User: The target is an EF-hand domain-containing protein from Bilateria; the stretch used may be one domain of it.
Target sequence: MVFGKCVYFRAFQRFREMEPKKVPQVMTCDESHTISIPMDKIEKMAELKENPFKQRICKVFSHDGSGDMTFDDFLDMLSVFSEQAPRDVKAFYAFKIYDYDDDGIISVQDLQQTVIALTRNELTHEEINIICEKVLEEADNDDDRRISYMEFEHVITRAPEFLSTFHVRI
Starting binder, a 67-residue minibinder: QNYTPEEKKAIQRYQDMLAYLLYRIGGLSFLRFIVRNSGKEAWNILDDQIRMAEREAKEVIRRLEAF

Backbone model:
């Protein structure tokens, strides 16, 4: 994704500020996809630190899945989070964020982790199970106790509130 | 604004609380929408959580407006 010069410069300044001794003031093209910042710095950004999925977001956009991010990874994250990113792109990344074990499906366990994150584990185990069973009942058309991307996409086309996960501004 | 260091810390804390609450309300609203046809129990649990978070968010906004 291509940003305007001012937005690109602001994104680079934010990136460099997280590790100023590691990130040079002027990066080469090779450095933009080799120099990385640790996840524990990325997740503490003001725009992410209160997002309940901050660690999942870092891992999904990380080139090697570790959560450590190159500048190219960082720009990709910002582009998906921008208001101009297409809704189907956001839906694809929401699915990846909720797929905690990265196996291409949302299992009952992945759904439980999602509900726990959204409620800060403030619900009883029984209440969490009630919610998870009803979400699964609505989304799992095959009754195989798993949510495929196609099933997920059908659900979220009717629920624009999923976009709340992507409220990040630079 | 010409806030003291203590005031700046409090403002930042309330802004962080509000960001958390807005993410929480959005995610819970998403789940409530999904289960809207699946009977009242799951819907009511989520609605109660949303209402609690909305009340907290209103209080945080009031505190921010007082600065």
């Amino acid at each position: 994704m291509v940003f305007g010069k001012c937005v690109y410069f602001r994104a680079f300044q934010r990136f460099r500020e997280m590790e100023p001794k590691k990130v040079p003031q002027v990066m080469t093209c090779d450095e933009s996809h080799t120099i990385s910042i640790p996840m524990d710095k990325i997740e503490k950004m003001a725009e992410l630190k209160e997002n309940p999925f901050k660690q999942r977001i870092c891992k999904v956009f990380s080139h090697d899945g570790s959560g450590d991010m190159t500048f190219d990874d960082f720009l990709d994250m910002l582009s998906v989070f921008s208001e101009q990113a297409p809704r189907d792109v956001k839906a694809f990344y929401a699915f990846k964020i909720y797929d905690y074990d990265d196996d291409g499906i949302i299992s009952v366990q992945d759904l439980q982790q999602t509900v726990i994150a959204l409620t800060r584990n403030e619900l009883t185990h029984e209440e969490i199970n009630i919610i998870c069973e009803k979400v699964l009942e609505e989304a799992d058309n095959d009754d195989d106790r798993r949510i495929s991307y196609m099933e997920f996409e059908h659900v979220i086309t009717r629920a624009p509130e999923f976009l709340s996960t992507f409220h990040v501004r630079i | 604004q010409n806030y003291t260091p203590e005031e700046k810390k409090a403002i930042q804390r309330y802004q962080d609380m509000l960001a958390y609450l807005l993410y929480r309300i959005g995610g819970l609203s998403f789940l409530r929408f999904i289960v809207r046809n699946s009977g009242k129990e799951a819907w009511n649990i989520l609605d109660d959580q949303i209402r609690m978070a909305e009340r907290e968010a209103k209080e945080v906004i009031r505190r921010l407006e007082a600065f």
Structures and outcomes alike are computed, each change being judged by how a structure-prediction model rates the modelled interface, and nothing here is measured. The first mutant carries D16K, Y20K and F33K, all in helix 1. What is the binding consequence?

Advisor: Much reduced binding is predicted, so the starting design stays the running best. Before the change, the binder's D16 forms a salt bridge with the target's K49, Y20 lies against E50 and R120 with a hydrogen bond to R120, and F33 covers R158 and A159. K16 loses the salt bridge. K20 pairs with E50 but sits near the like-charged R120, while K33 pairs with E161 and gives up R158. A likely factor is charge, since K16 now faces a target lysine, though the three replacements can't be separated.

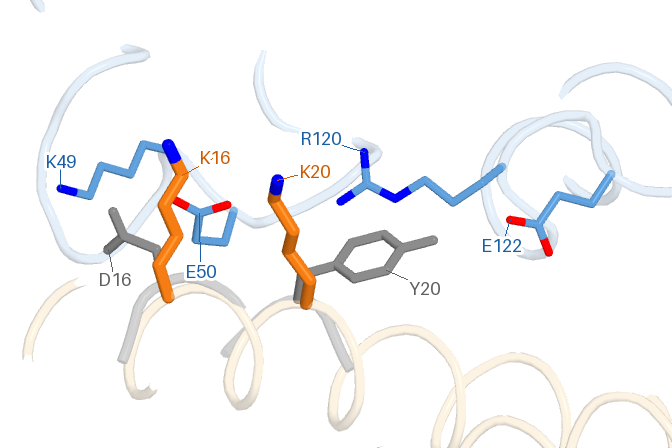
Close-up of D16K and Y20K near target residues K49, E50, R120 and E122, with the old side chains in gray, the new ones in orange and the target in blue. Only one of the repeated predictions is pictured each time, with dashes for its possible hydrogen bonds; the text counts only contacts that most of the models share.

User: Next, from the starting design: A19R and G26E in helix 1, with Q49Y in helix 2. Does this strengthen or weaken the complex?

Advisor: It is predicted to strengthen it, and this mutant becomes the running best. Position 19 touches the target's E50 both before and after. G26 has almost no contact, whereas E26 hydrogen-bonds to S164. Q49 rests on L123; Y49 instead lies against T119, hydrogen-bonds to its backbone, and forms another hydrogen bond with E122. The gain plausibly comes from larger side chains that add polar contacts, but the trio was tried together, so no single member earns the credit.

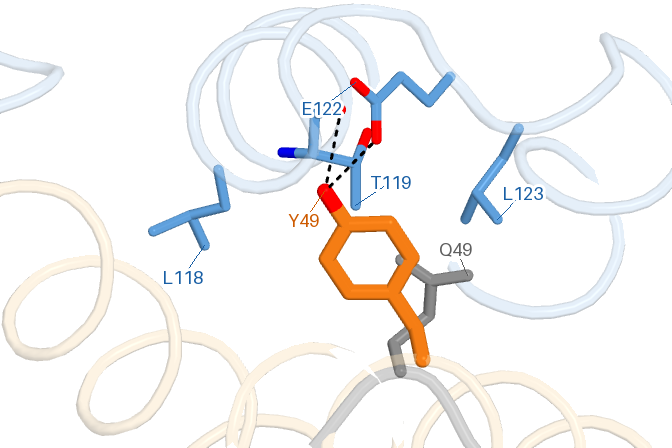
Close-up of Q49Y with target residues L118, T119, E122 and L123.

User: On that background, take S38R in the loop between the helices, Y49Q in helix 2 and F67R at the far end of the chain. How does this alter recognition of the target?

Advisor: Recognition is predicted to worsen, and the running best is kept. S38 hydrogen-bonds to the target's E138 through its side chain and to K134 through its backbone. R38 makes a salt bridge with E138, but the K134 bond disappears. Q49 returns to L123 and loses the tyrosine's hydrogen bonds to T119 and E122, which may be part of the cost. Residue 67 has no lasting target contact in either form.

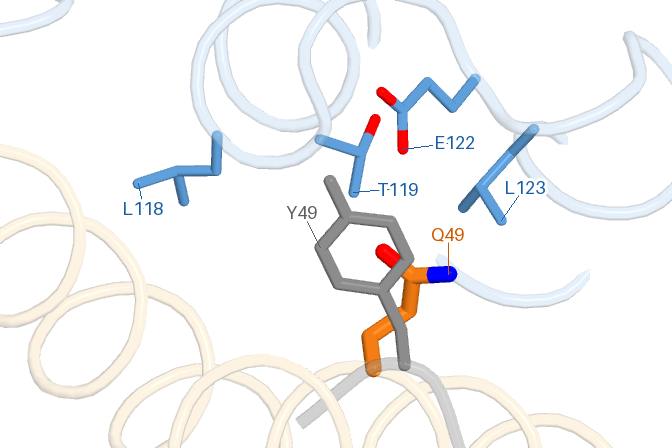
Close-up of Y49Q with target residues L118, T119, E122 and L123.

User: Before I put Y23W, in helix 1, on the order sheet, tell me: does it hurt binding?

Advisor: Yes, binding is predicted to suffer, and the running best stands. Y23 hydrogen-bonds to the backbone of the target's E47 and lies against E50, N51 and P52. W23 still covers N51 and P52 and reaches T165, but it loses E50 and the bond to E47. Tryptophan is aromatic too but lacks tyrosine's hydroxyl, so the missing hydrogen bond is a reasonable explanation.

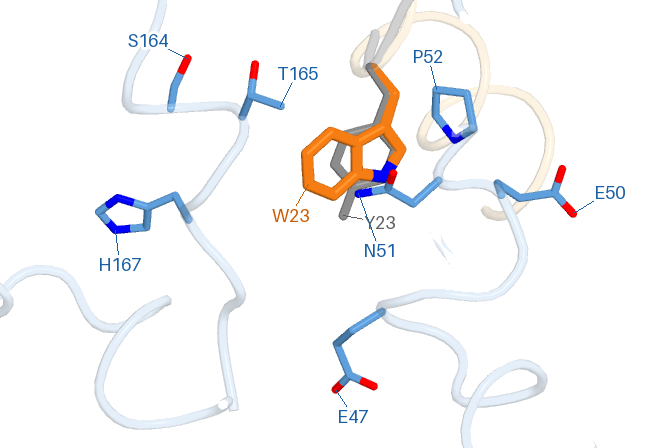
Close-up of Y23W with target residues E47, E50, N51, P52, S164, T165 and H167.

User: Can you tell me whether Y23E, E26D and F30K, all in helix 1, improve or worsen binding together?

Advisor: They are predicted to worsen it, leaving the running best in place. E23 has only slight contact with the target's E50 and R120, and the bond to E47 is gone. D26 keeps the hydrogen bond to S164 but less of the surface contact. F30 sits on V155, I156 and A159; K30 moves to E161 and F162 and hydrogen-bonds to T165. Putting charge where an aromatic ring met greasy residues probably costs something, though the share of each replacement is unknown.

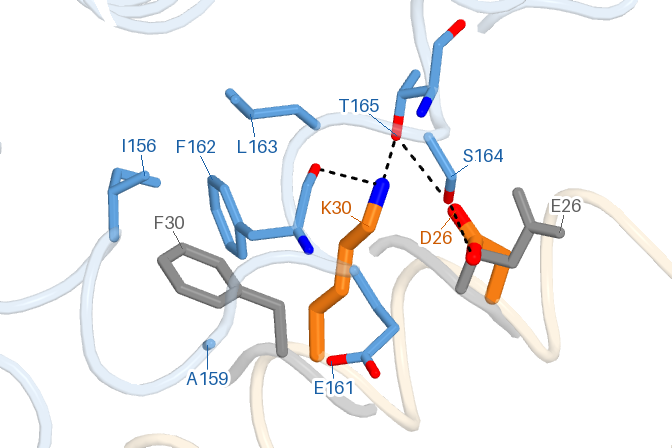
Close-up of E26D and F30K with target residues I156, A159, E161, F162, L163, S164 and T165.

User: Could I45N, in helix 2, weaken the interaction?

Advisor: Yes, the prediction is a large loss, and the running best doesn't move. I45 nestles among the target's L123, E127, I130 and I131. N45 keeps only E127, through a hydrogen bond. As this is a lone replacement, the loss belongs to it: a polar side chain seems a poor substitute for isoleucine beside leucine and isoleucines.

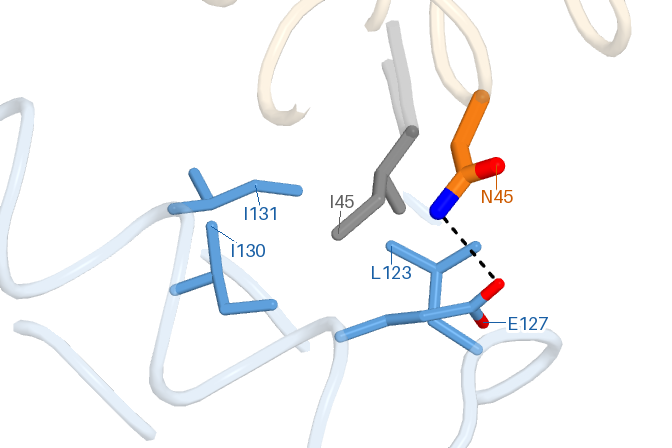
Close-up of I45N with target residues L123, E127, I130 and I131.

User: Summarise the binding consequence of Y23H, R24D and I34R, all in helix 1.

Advisor: Strongly reduced binding is predicted, so the running best remains. In that design Y23 holds E47, E50, N51 and P52, R24 touches L118, and I34 sits against V135, E138 and V155. For the mutant, the model can't place the binder reliably, so its new contacts can't be read. Charge at position 34, beside two target valines, may contribute, but the cause isn't isolated.

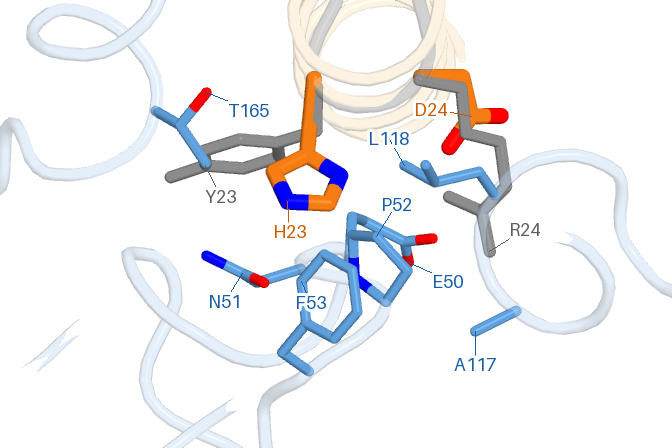
Close-up of Y23H and R24D, laid onto the earlier design's pose, with target residues E50, N51, P52, F53, A117, L118 and T165.

User: Does Y23R on its own strengthen or weaken the complex?

Advisor: It is predicted to weaken it, and the running best carries on. R23 hydrogen-bonds to the backbone of the target's T165, but the tyrosine's contacts with E47, E50, N51 and P52 all go. One new hydrogen bond apparently doesn't repay the loss of an aromatic ring and its own bond.

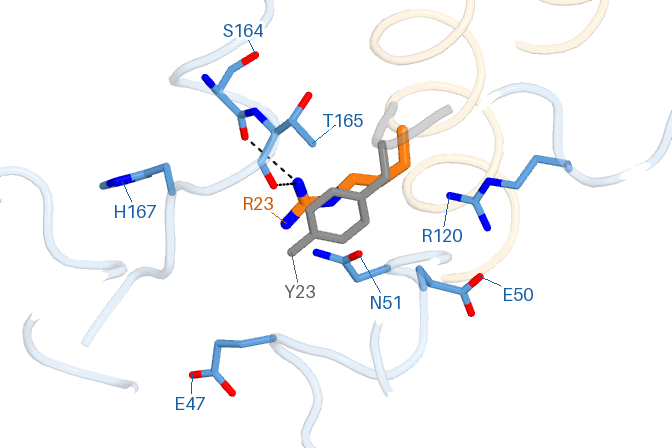
Close-up of Y23R with target residues E47, E50, N51, R120, S164, T165 and H167.

User: How do Y20E, Y23K and V35F, again in helix 1, alter recognition?

Advisor: Recognition is predicted to become far worse, and the running best is retained. There, Y20 lies on the target's E50 and R120, Y23 makes the contacts already described, and V35 touches K134 and V135. The mutant has no dependable modelled placement, so its contacts explain nothing directly. Losing two tyrosines at once is a plausible burden; the effect of V35F is unknown.

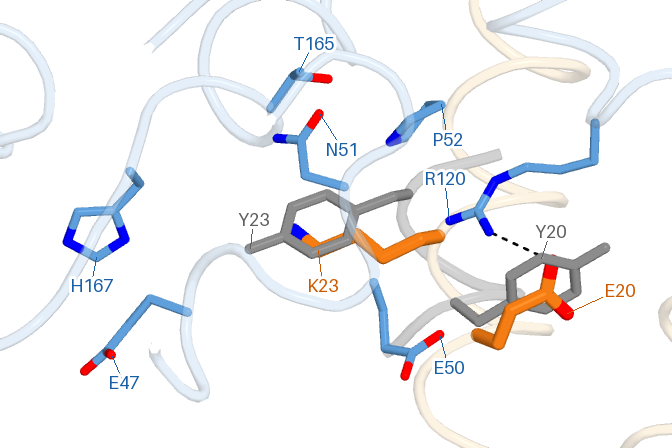
Close-up of Y20E and Y23K with target residues E47, E50, N51, P52, R120, T165 and H167.

User: Before A53L, in helix 2, goes on the order sheet: does it hurt binding?

Advisor: No, it is predicted to help, and A53L joins the running best. Neither A53 nor L53 has a lasting contact with the target, and S38 even loses its backbone hydrogen bond to K134. The contacts don't explain this gain.

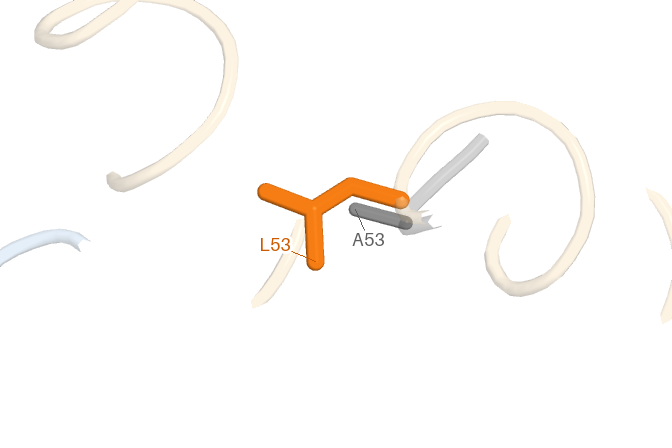
Close-up of A53L, with no target residue near enough to be drawn.

User: With L53 in place, do E26P and F33L in helix 1, plus Y49S in helix 2, improve or worsen binding?

Advisor: They are predicted to worsen it greatly, and the running best is unchanged. P26 still touches the target's T165, as E26 does. L33 keeps A159 but loses R158. Y49 contacts T119 and L123 and hydrogen-bonds to T119's backbone and to E122; S49 loses both bonds and nearly all the contact. Serine's small size may account for some of the drop, though proline inside a helix could also be disruptive.

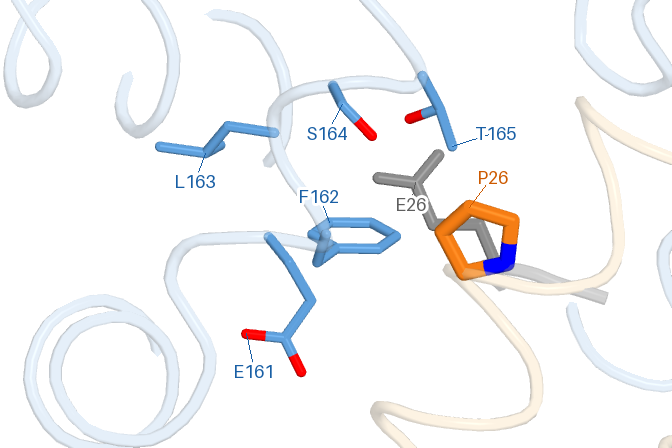
Close-up of E26P with target residues E161, F162, L163, S164 and T165.

User: Could E26M and L31E in helix 1, with E41D in helix 2, weaken the interaction?

Advisor: Yes, a large weakening is predicted, so the running best holds. M26 touches the target's T165 just as E26 does, and E31 remains against V135 where L31 was. D41, a shorter acid, almost loses I130. The contact changes are small for so large a drop; a charge at 31 against a valine is one possible reason.

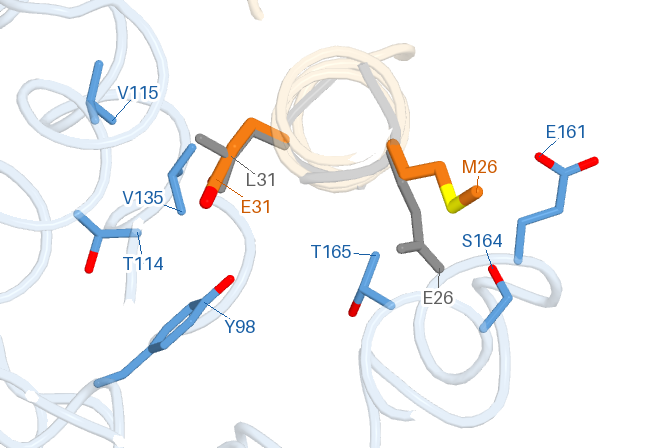
Close-up of E26M and L31E with target residues Y98, T114, V115, V135, E161, S164 and T165.

User: Summarise the binding consequence of F33W, in helix 1.

Advisor: Essentially unaltered binding is predicted, and the running best keeps F33. Both F33 and W33 cover the target's R158 and A159. One large aromatic side chain seems able to stand in for the other here.

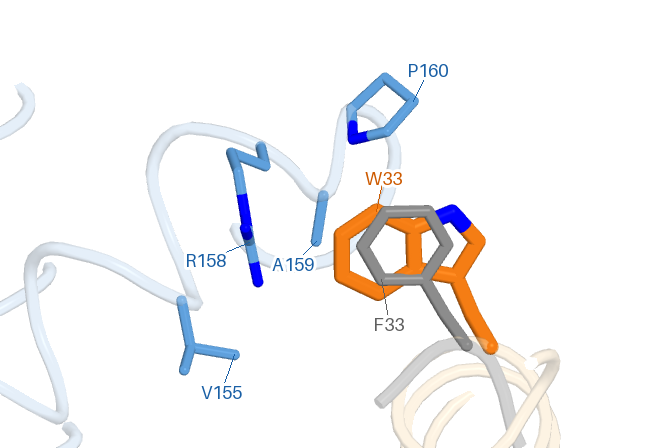
Close-up of F33W with target residues V155, R158, A159 and P160.

User: Does L28D in helix 1, combined with A42D and I45P in helix 2, strengthen or weaken the complex?

Advisor: It is predicted to weaken it severely, and the running best is kept. L28 rests on the target's L118 and T119, but D28 only grazes them. A42 touches I130 and K134; D42 has no lasting contact. I45 loses its greasy neighbours, and P45 just brushes E127. Swapping nonpolar side chains for acids probably hurts, as may a proline within helix 2, but the shares can't be divided.

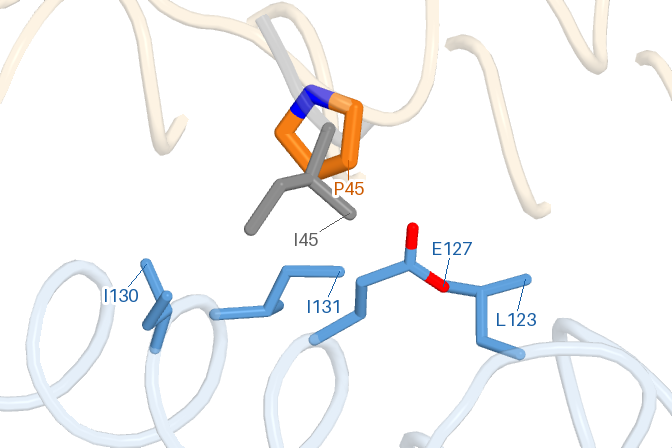
Close-up of I45P with target residues L123, E127, I130 and I131.

User: How do E26D in helix 1 and I45A and Y49K in helix 2 alter recognition?

Advisor: Recognition is predicted to worsen sharply, and the running best stays. D26 still touches the target's T165. A45 retains E127 but loses L123, I130 and I131. K49 forms a salt bridge with E122 and stays on T119, yet gives up L123 and the bond to T119's backbone. Alanine's small size at 45 is a likely contributor.

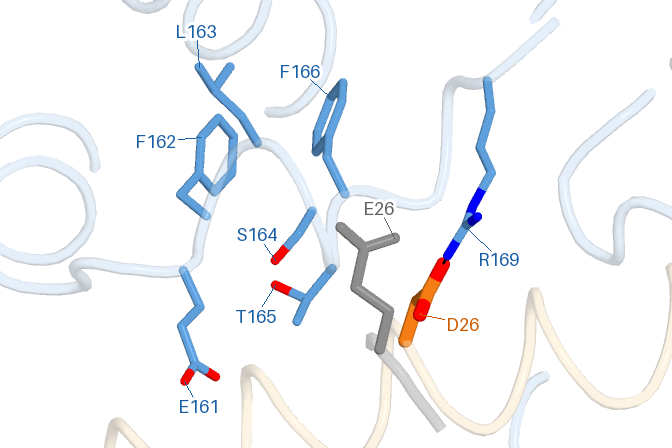
Close-up of E26D with target residues E161, F162, L163, S164, T165, F166 and R169.

User: Before R24K, G27F and F30E, all in helix 1, go on the order sheet: do they hurt binding?

Advisor: Yes, binding is predicted to suffer badly, and the running best is not replaced. K24 keeps L118 and its backbone hydrogen bond, and gains a salt bridge with the target's E122. G27 has hardly any contact, while F27 reaches F53, Y98, T114 and L118. E30 loses I156 but stays by A159, F162 and E161. That last neighbour is also acidic, so repulsion may contribute; the extra contacts from F27 don't rescue the set.

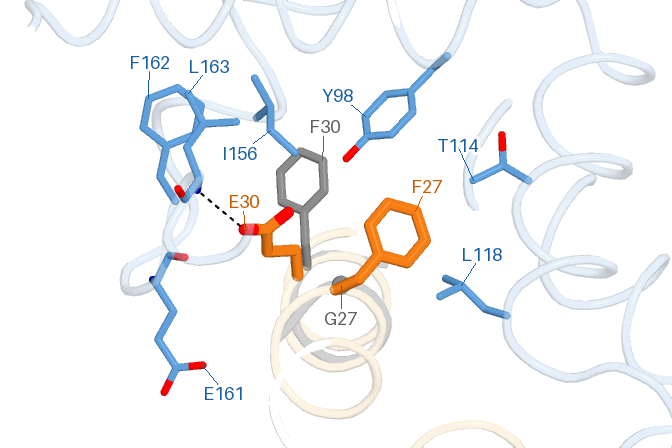
Close-up of G27F and F30E with target residues Y98, T114, L118, I156, E161, F162 and L163.

User: Which design finishes ahead?

Advisor: The one carrying A19R, G26E, Q49Y and A53L, predicted to be far better than the start.
Final sequence: QNYTPEEKKAIQRYQDMLRYLLYRIEGLSFLRFIVRNSGKEAWNILDDYIRMLEREAKEVIRRLEAF

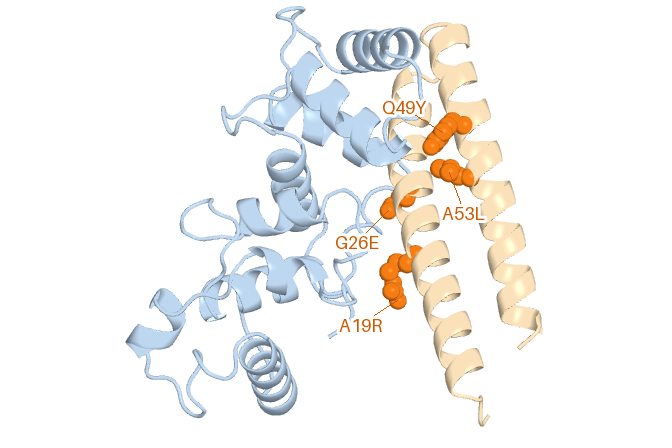
The whole final complex, with the target in pale blue, the binder in pale orange and the side chains that differ from the start as orange spheres.

User: So what does this target want from a binder?

Advisor: The predictions favor two helices that lay nonpolar side chains on the target's greasy patches, with polar contacts at the edges.

The clearest lesson is at 45: keep a bulky nonpolar residue against L123, I130 and I131. I45N alone is predicted to be very costly, and the mutants with alanine or proline there also do badly. At 23, keep tyrosine, which combines a ring over N51 and P52 with a hydrogen bond to E47's backbone. Tryptophan and arginine each lose out alone, and glutamate, histidine and lysine sit in losing combinations.

At 33, a large aromatic suits R158 and A159, since phenylalanine and tryptophan look equal; leucine and lysine appear only in losing sets. With the same doubt, keep nonpolar residues at 28, 30, 31 and 34, and avoid charge there. At 49, tyrosine's contacts with T119, L123 and E122 look useful, but every test of that position came with other changes.

D16 opposite K49 and S38 beside E138 are sensible polar partners, though neither was tested alone. Glutamate at 26 arrived in a winning set, and its replacements appear only in losing ones, so its own value is open. Leucine at 53 is favored without a contact to explain it. Finally, a new salt bridge or extra contact is no guarantee: several mutants gain one and are still predicted to bind less well.